Side-chain changes in a minibinder for ferredoxin CtmE

A leucine on a helix of the target is the landmark of this site, with several side chains of the starting binder gathered around it. The target is the 2Fe-2S ferredoxin CtmE from Castellaniella defragrans, and the binder is an 80-residue helical minibinder. All structures and binding outcomes here are computed predictions, and none is measured in an experiment.

Target sequence: MMVKVTYVDSANVSRTIEVAPGVSVMAAARSNDIPEIESDCGGVCTCAACHVYVDPDWVDKTGTASKVENGLLSLQETRRPNSRLSCQITLSEALDGLVIHTLEPEE

Starting binder: QSEREVRGFIRFLLEIFRGGNLERKRRILRFYLRIVRYARRRGNHARLDLVRRILRRLLEENRGNPEIARRIREILREAN

Modelled complex:
Amino acid sequence: MMVKVTYVDSANVSRTIEVAPGVSVMAAARSNDIPEIESDCGGVCTCAACHVYVDPDWVDKTGTASKVENGLLSLQETRRPNSRLSCQITLSEALDGLVIHTLEPEE
Amino acid sequence: QSEREVRGFIRFLLEIFRGGNLERKRRILRFYLRIVRYARRRGNHARLDLVRRILRRLLEENRGNPEIARRIREILREAN
């Protein structure tokens, strides 16, 4: 079974992809050329390069940030209560239909 | 945010860096570079000051690793 994930950019343009369960939100984005999500860690993210906002309808289903994740997020002035590192959210069948908002690109 | 809380936060970030292998250290430094560039462009001097404090402490702890020390100095130069 495939999991649908929708990435909404800062211009409200949506891209929906389908991936096998077991990959992270970051890994799915990289494999499908979602340009607003970058990672230099090759699938193990301990930096904040993959910062995303979880859609309000999904916050309660995606878990909470670990101490390490919170520390890295707290260095960013763009952090919101629904911020996560996309590498730390593993896609499962329970997350089918997940909506993720990417951050505004730097100008 | 109190100065005590900031110092505790900085110490925690130093521990994360210290515990990482070389590749993890490189990734963390790229993250700090992103923060500096974003904060500089938006004029967020408080964030720049915080990141400079973190980087100076990291430089002291990593003087024995020329690659890491060089990367830290480059980021500090951009933070000015």

At the start, binder F9, F31, Y32, I35 and R47 surround that leucine, target L75. Binder R30 and R34 form salt bridges with target D40 and E38, respectively. Each candidate is made from the template, meaning the best design so far, and compared with it.

1. What is the expected effect of L13M and I54W on binding? Binder L13, in helix 1, has no steady target contact, and I54, in helix 3, only grazes target L75. Prediction: weaker binding, so the template stays. The candidate cannot be placed reliably, leaving no contacts to explain the loss, though tryptophan may be too bulky here.

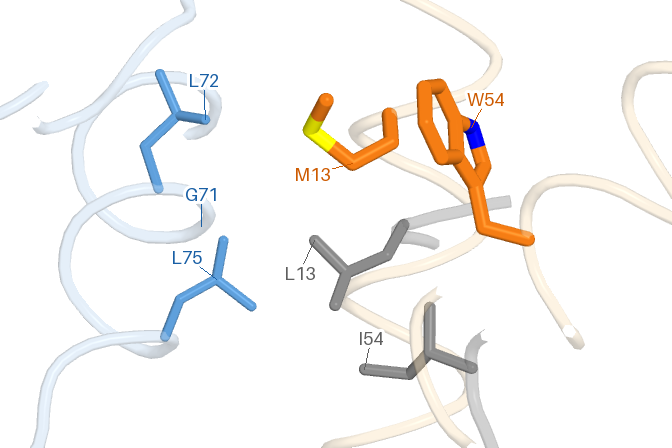
L13M and I54W near target G71, L72 and L75, with old side chains gray, new ones orange and target residues blue. Only one of the repeated predictions is pictured each time, with dashes for its possible hydrogen bonds; some don't hold up in repeat predictions, and the text doesn't count them.

2. Would Y32F and Y38T strengthen the binder's grip? Both lie in helix 2, where Y32 rests on target L75 and Y38 on target E77. Prediction: no, binding stays roughly where it is, and the template is kept. F32 only brushes the leucine, while T38 still meets the glutamate. New contacts with target V44 and T46 may be offset by binder E23 approaching the like-charged target D40.

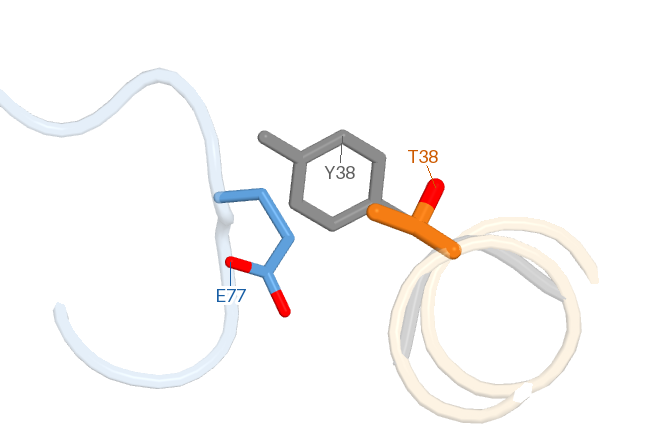
Y38T beside target E77, with the old binder laid onto the new pose.

3. Is the binder improved by F9A and L13N? In helix 1, F9 lies against target G71 and L75, while L13 has no steady partner. Prediction: it appears so, slightly, and both changes enter the template. A9 just reaches target S74, N13 meets target L75, and binder I16 gains target L72. Removing the ring may let the helix settle differently, but neither change is tested alone.

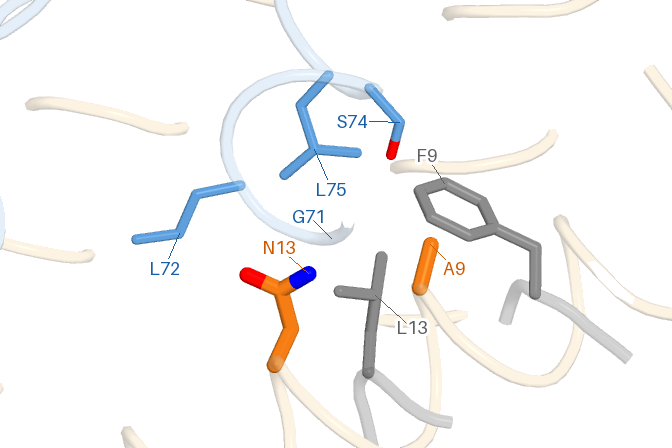
F9A and L13N with target G71, L72, S74 and L75.

4. Do Y32F and A39K make the binder stickier? In helix 2, Y32 touches target L75, and A39 makes no lasting target contact. Prediction: no, far less sticky, and both changes are dropped. No dependable bound arrangement emerges. Since candidate 2 tolerates Y32F, albeit on another template, suspicion falls on the long, charged lysine replacing a small alanine.

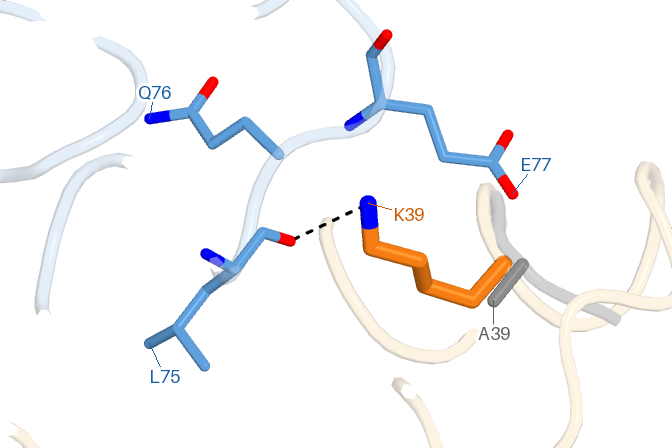
A39K with target L75, Q76 and E77.

5. How are Y38N, R42N and N44R expected to affect binding? All three positions engage target E77: helix 2 residues Y38 and R42 through packing and a salt bridge, and loop residue N44 through a hydrogen bond. Prediction: binding probably diminishes, so the template stays. The binder sits differently, with N38 scarcely reaching the glutamate and N42 and R44 lacking steady partners. Dismantling this group of contacts is a plausible cause.

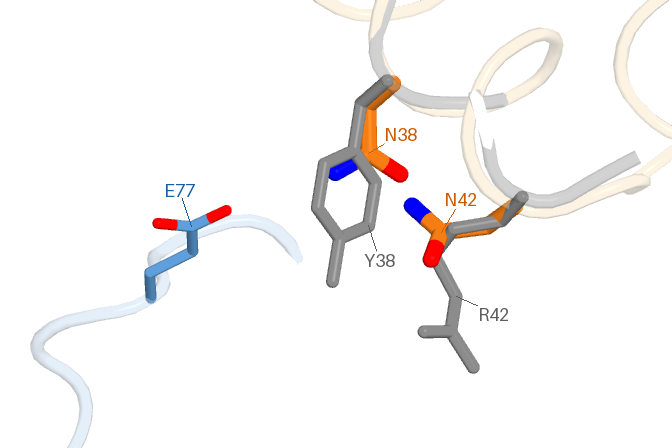
Y38N and R42N beside target E77, with the old binder overlaid on the new pose.

6. Would F12Q and R47M tighten the grip? F12, in helix 1, covers target G71, and R47, in helix 3, leans on target L75. Prediction: no, the grip weakens greatly, and neither change is kept. The binder finds no convincing placement. Methionine lacks arginine's charge and hydrogen-bond donors, which may matter, but this pair cannot separate the two changes.

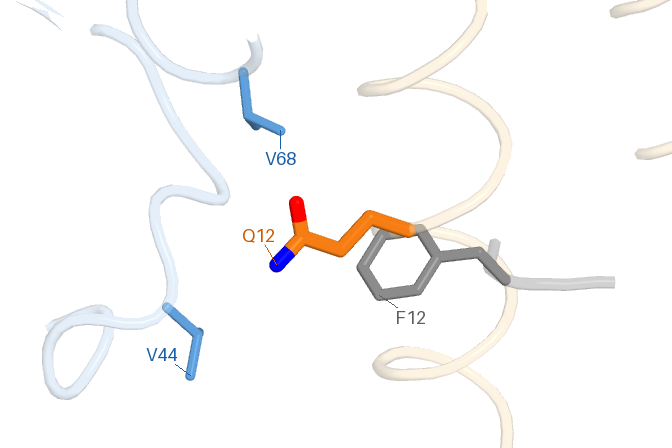
F12Q with target V44 and V68, the old binder superimposed on the new pose.

7. Do I16S and R41Y improve the binder? I16, in helix 1, contacts target L72, while R41, in helix 2, skims target E106. Prediction: it appears not; binding is about the same, and the template stands. The binder shifts, bringing S16 to target T46 and leaving Y41 without a steady contact. New hydrogen bonds from binder Q1 to target S74 and R79 may compensate as binder Y32 and L50 leave target L75.

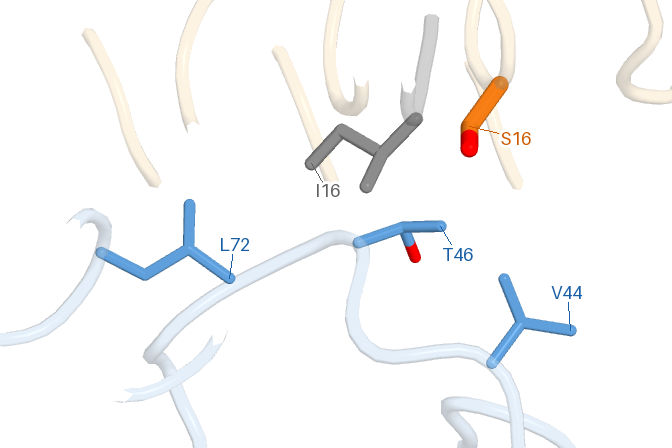
I16S with target V44, T46 and L72.

8. Is the binder stickier with F31W and R34N? In helix 2, F31 nestles among target T46, L72, L75 and Q76, and R34 hydrogen-bonds to target T46. Prediction: no, much less sticky, so the template is unchanged. No trustworthy complex is modelled. The larger ring may not fit, or the shorter asparagine may fail to reach a partner, or both.

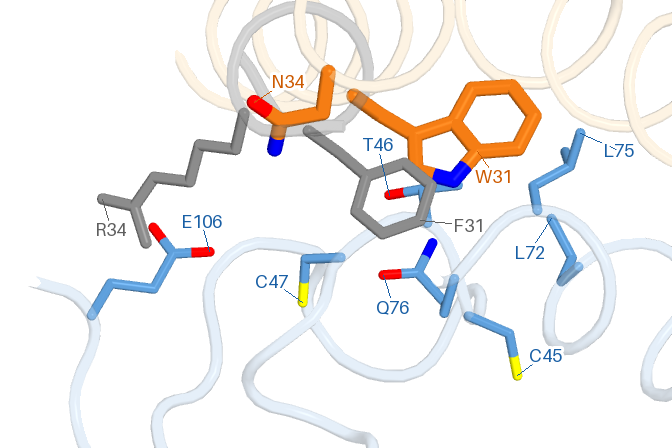
F31W and R34N amid target residues including T46, L72, L75 and Q76.

9. What effect should G20Y and R27S have on binding? G20, in the loop after helix 1, has no steady target contact, and R27, in helix 2, touches target C41. Prediction: binding is greatly enhanced, and both changes join the template. Y20 hydrogen-bonds to the backbone of target C45, S27 hydrogen-bonds to target T46, and both press against that threonine. Binder I28 also gains target L72, and binder R34 forms a salt bridge with target D40. Together the changes seem to fit this cysteine-rich target loop more closely.

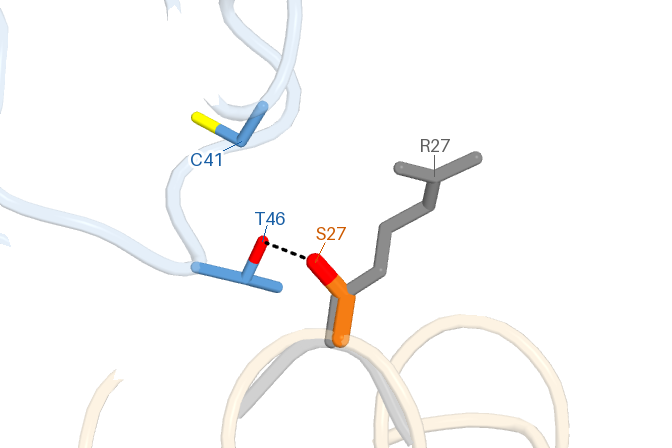
R27S with target C41 and T46, the old binder laid onto the new pose.

10. Would A9Y, S27Y and F31Q strengthen the hold? A9, in helix 1, grazes target S74. In helix 2, S27 hydrogen-bonds to target T46, and F31 sits against target T46, C47, A48 and L72. Prediction: no, the hold is far weaker, and all three are discarded. Without a reliable placement the cause is uncertain. Tyrosines may crowd positions held by small residues, and polar glutamine may be a poor substitute for the nonpolar ring.

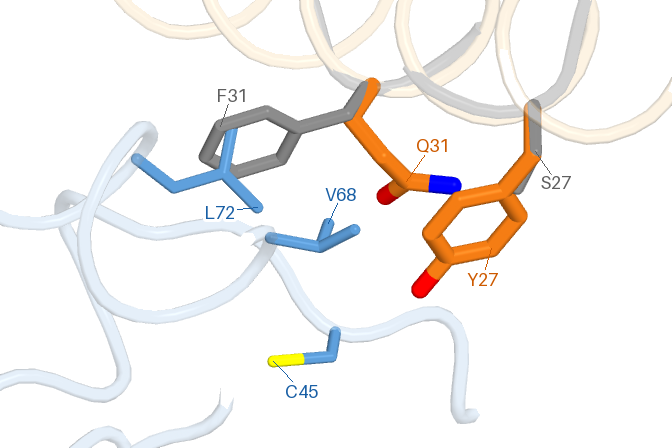
F31Q and S27Y with target C45, V68 and L72, the old binder overlaid on the new pose.

11. Is the binder improved by F12D and R24Q? F12, in helix 1, lies along target K67, N70 and G71, and R24, in helix 2, meets target T46. Prediction: it appears not; little changes, and the template remains. D12 lightly touches target K67 and G71, Q24 keeps the threonine contact, and gains elsewhere accompany losses. The ring at binder position 12 seems dispensable, which points toward R47M as the problem in candidate 6.

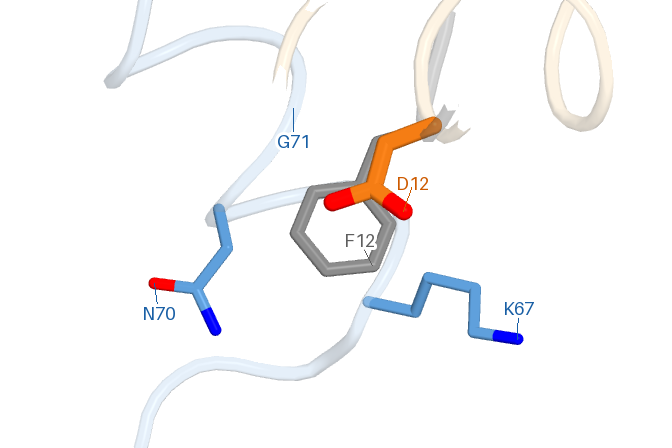
F12D with target K67, N70 and G71.

12. Do Q1P and R24Q make the binder stickier? Q1, at the binder's amino end, hydrogen-bonds to the backbone of target S74, and R24, in helix 2, rests on target T46. Prediction: no, about equally sticky, so neither is carried forward. P1 has no steady contact, while Q24 again reaches the threonine. The terminal hydrogen bond apparently contributes little.

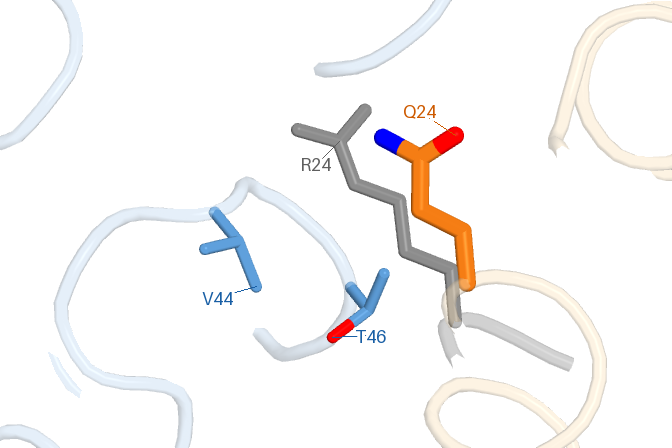
R24Q with target V44 and T46.

13. What is the expected effect of Y20F and R24K? Loop residue Y20 hydrogen-bonds to the backbone of target C45, and both it and helix 2 residue R24 touch target T46. Prediction: essentially no effect, and the template stays. F20 loses the hydrogen bond but contacts target T46 and V68, K24 stays on the threonine, and binder R42 gains a salt bridge with target E107. The hydroxyl thus seems optional when the ring remains.

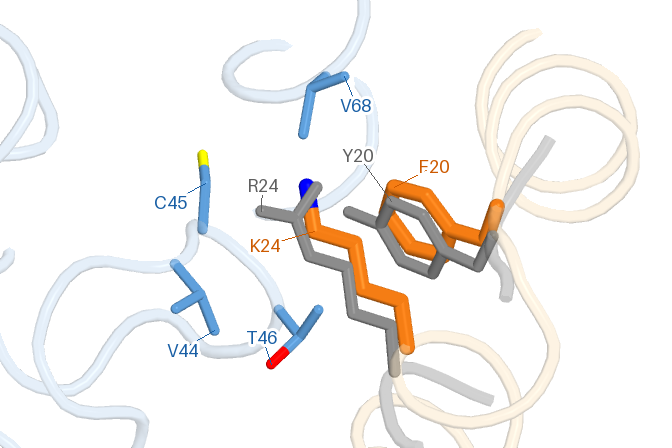
Y20F and R24K with target V44, C45, T46 and V68.

14. Would I28L and V51M strengthen the grip? I28, in helix 2, lies against target T46 and L72, while V51, in helix 3, has no steady target partner. Prediction: yes, binding strengthens, and this candidate becomes the template. L28 touches the same partners more lightly, and M51 just reaches target L75. Binder F31 gains target L75 and Q76, although binder N13 loses a hydrogen bond to target G71. The benefit may come from repacking around the target leucines, with neither change isolated.

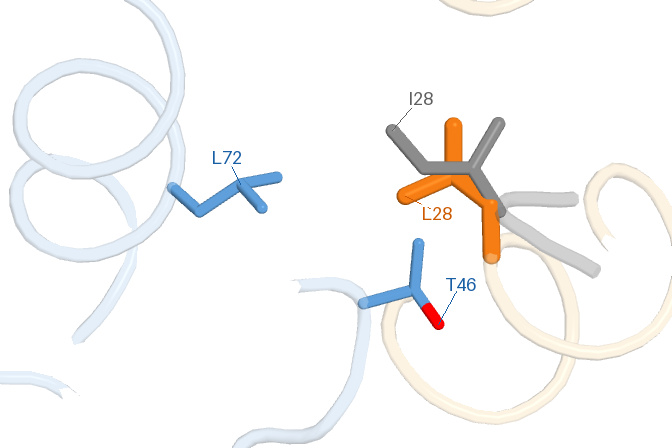
I28L with target T46 and L72.

15. Is the binder improved by F12D, I35V and D49E? F12, in helix 1, contacts target V68 and G71; I35, in helix 2, contacts target L75 and Q76; and D49, in helix 3, has no steady target contact. Prediction: it appears so, and all three are kept. D12 lies against target K67, V35 retains target L75, and E49 stays off the interface. Binder E15 gains a salt bridge with target K67, and binder N13 regains its hydrogen bond to target G71. Acidic side chains near the lysine may help, but F12D brings no gain in candidate 11, so it cannot take sole credit.

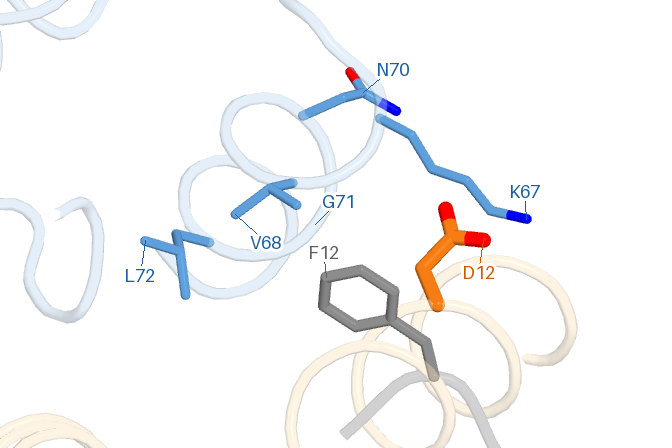
F12D with target K67, V68, N70, G71 and L72.

Candidate 15 is the best design overall, with a confidently modelled interface and far better predicted binding than the start. It carries F9A, F12D, L13N, G20Y, R27S, I28L, I35V, D49E and V51M.

Final binder: QSEREVRGAIRDNLEIFRGYNLERKRSLLRFYLRVVRYARRRGNHARLELMRRILRRLLEENRGNPEIARRIREILREAN

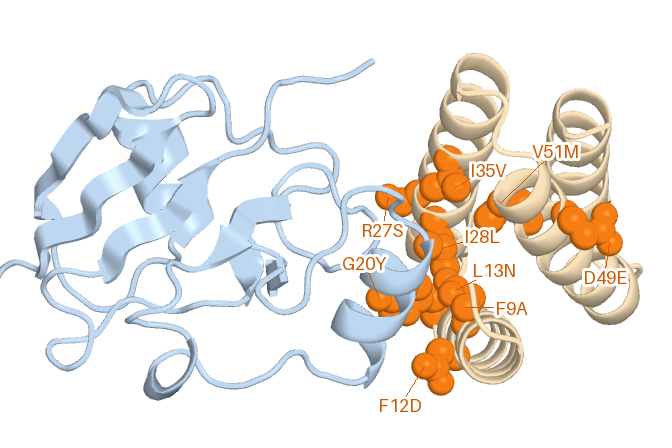
The whole final complex, with the target pale blue, the binder pale orange and side chains that differ from the start as orange spheres.

For this target, the predictions favor a largely nonpolar surface around its L72 and L75. Binder F31 fits against target C47, A48, L72 and Q76, while binder Y32, V35, L50 and M51 surround target L75. Binder N13 and R47 border that patch, adding hydrogen bonds to the target backbone. At the loop holding target C45 and T46, the favored pairing is an aromatic ring at binder position 20 and a small hydrogen-bonding residue at 27. At the edges, binder D12 and E15 complement target K67, and binder Y38, R42 and N44 hold target E77.

Binder position 24 accepts arginine, lysine or glutamine, and position 12 needs no ring. The predictions disfavor candidates that replace binder F31 or R47, put large side chains at 27, 39 or 54, or, less certainly, break up the group around target E77. Each of those cautions rests on changes made in combination.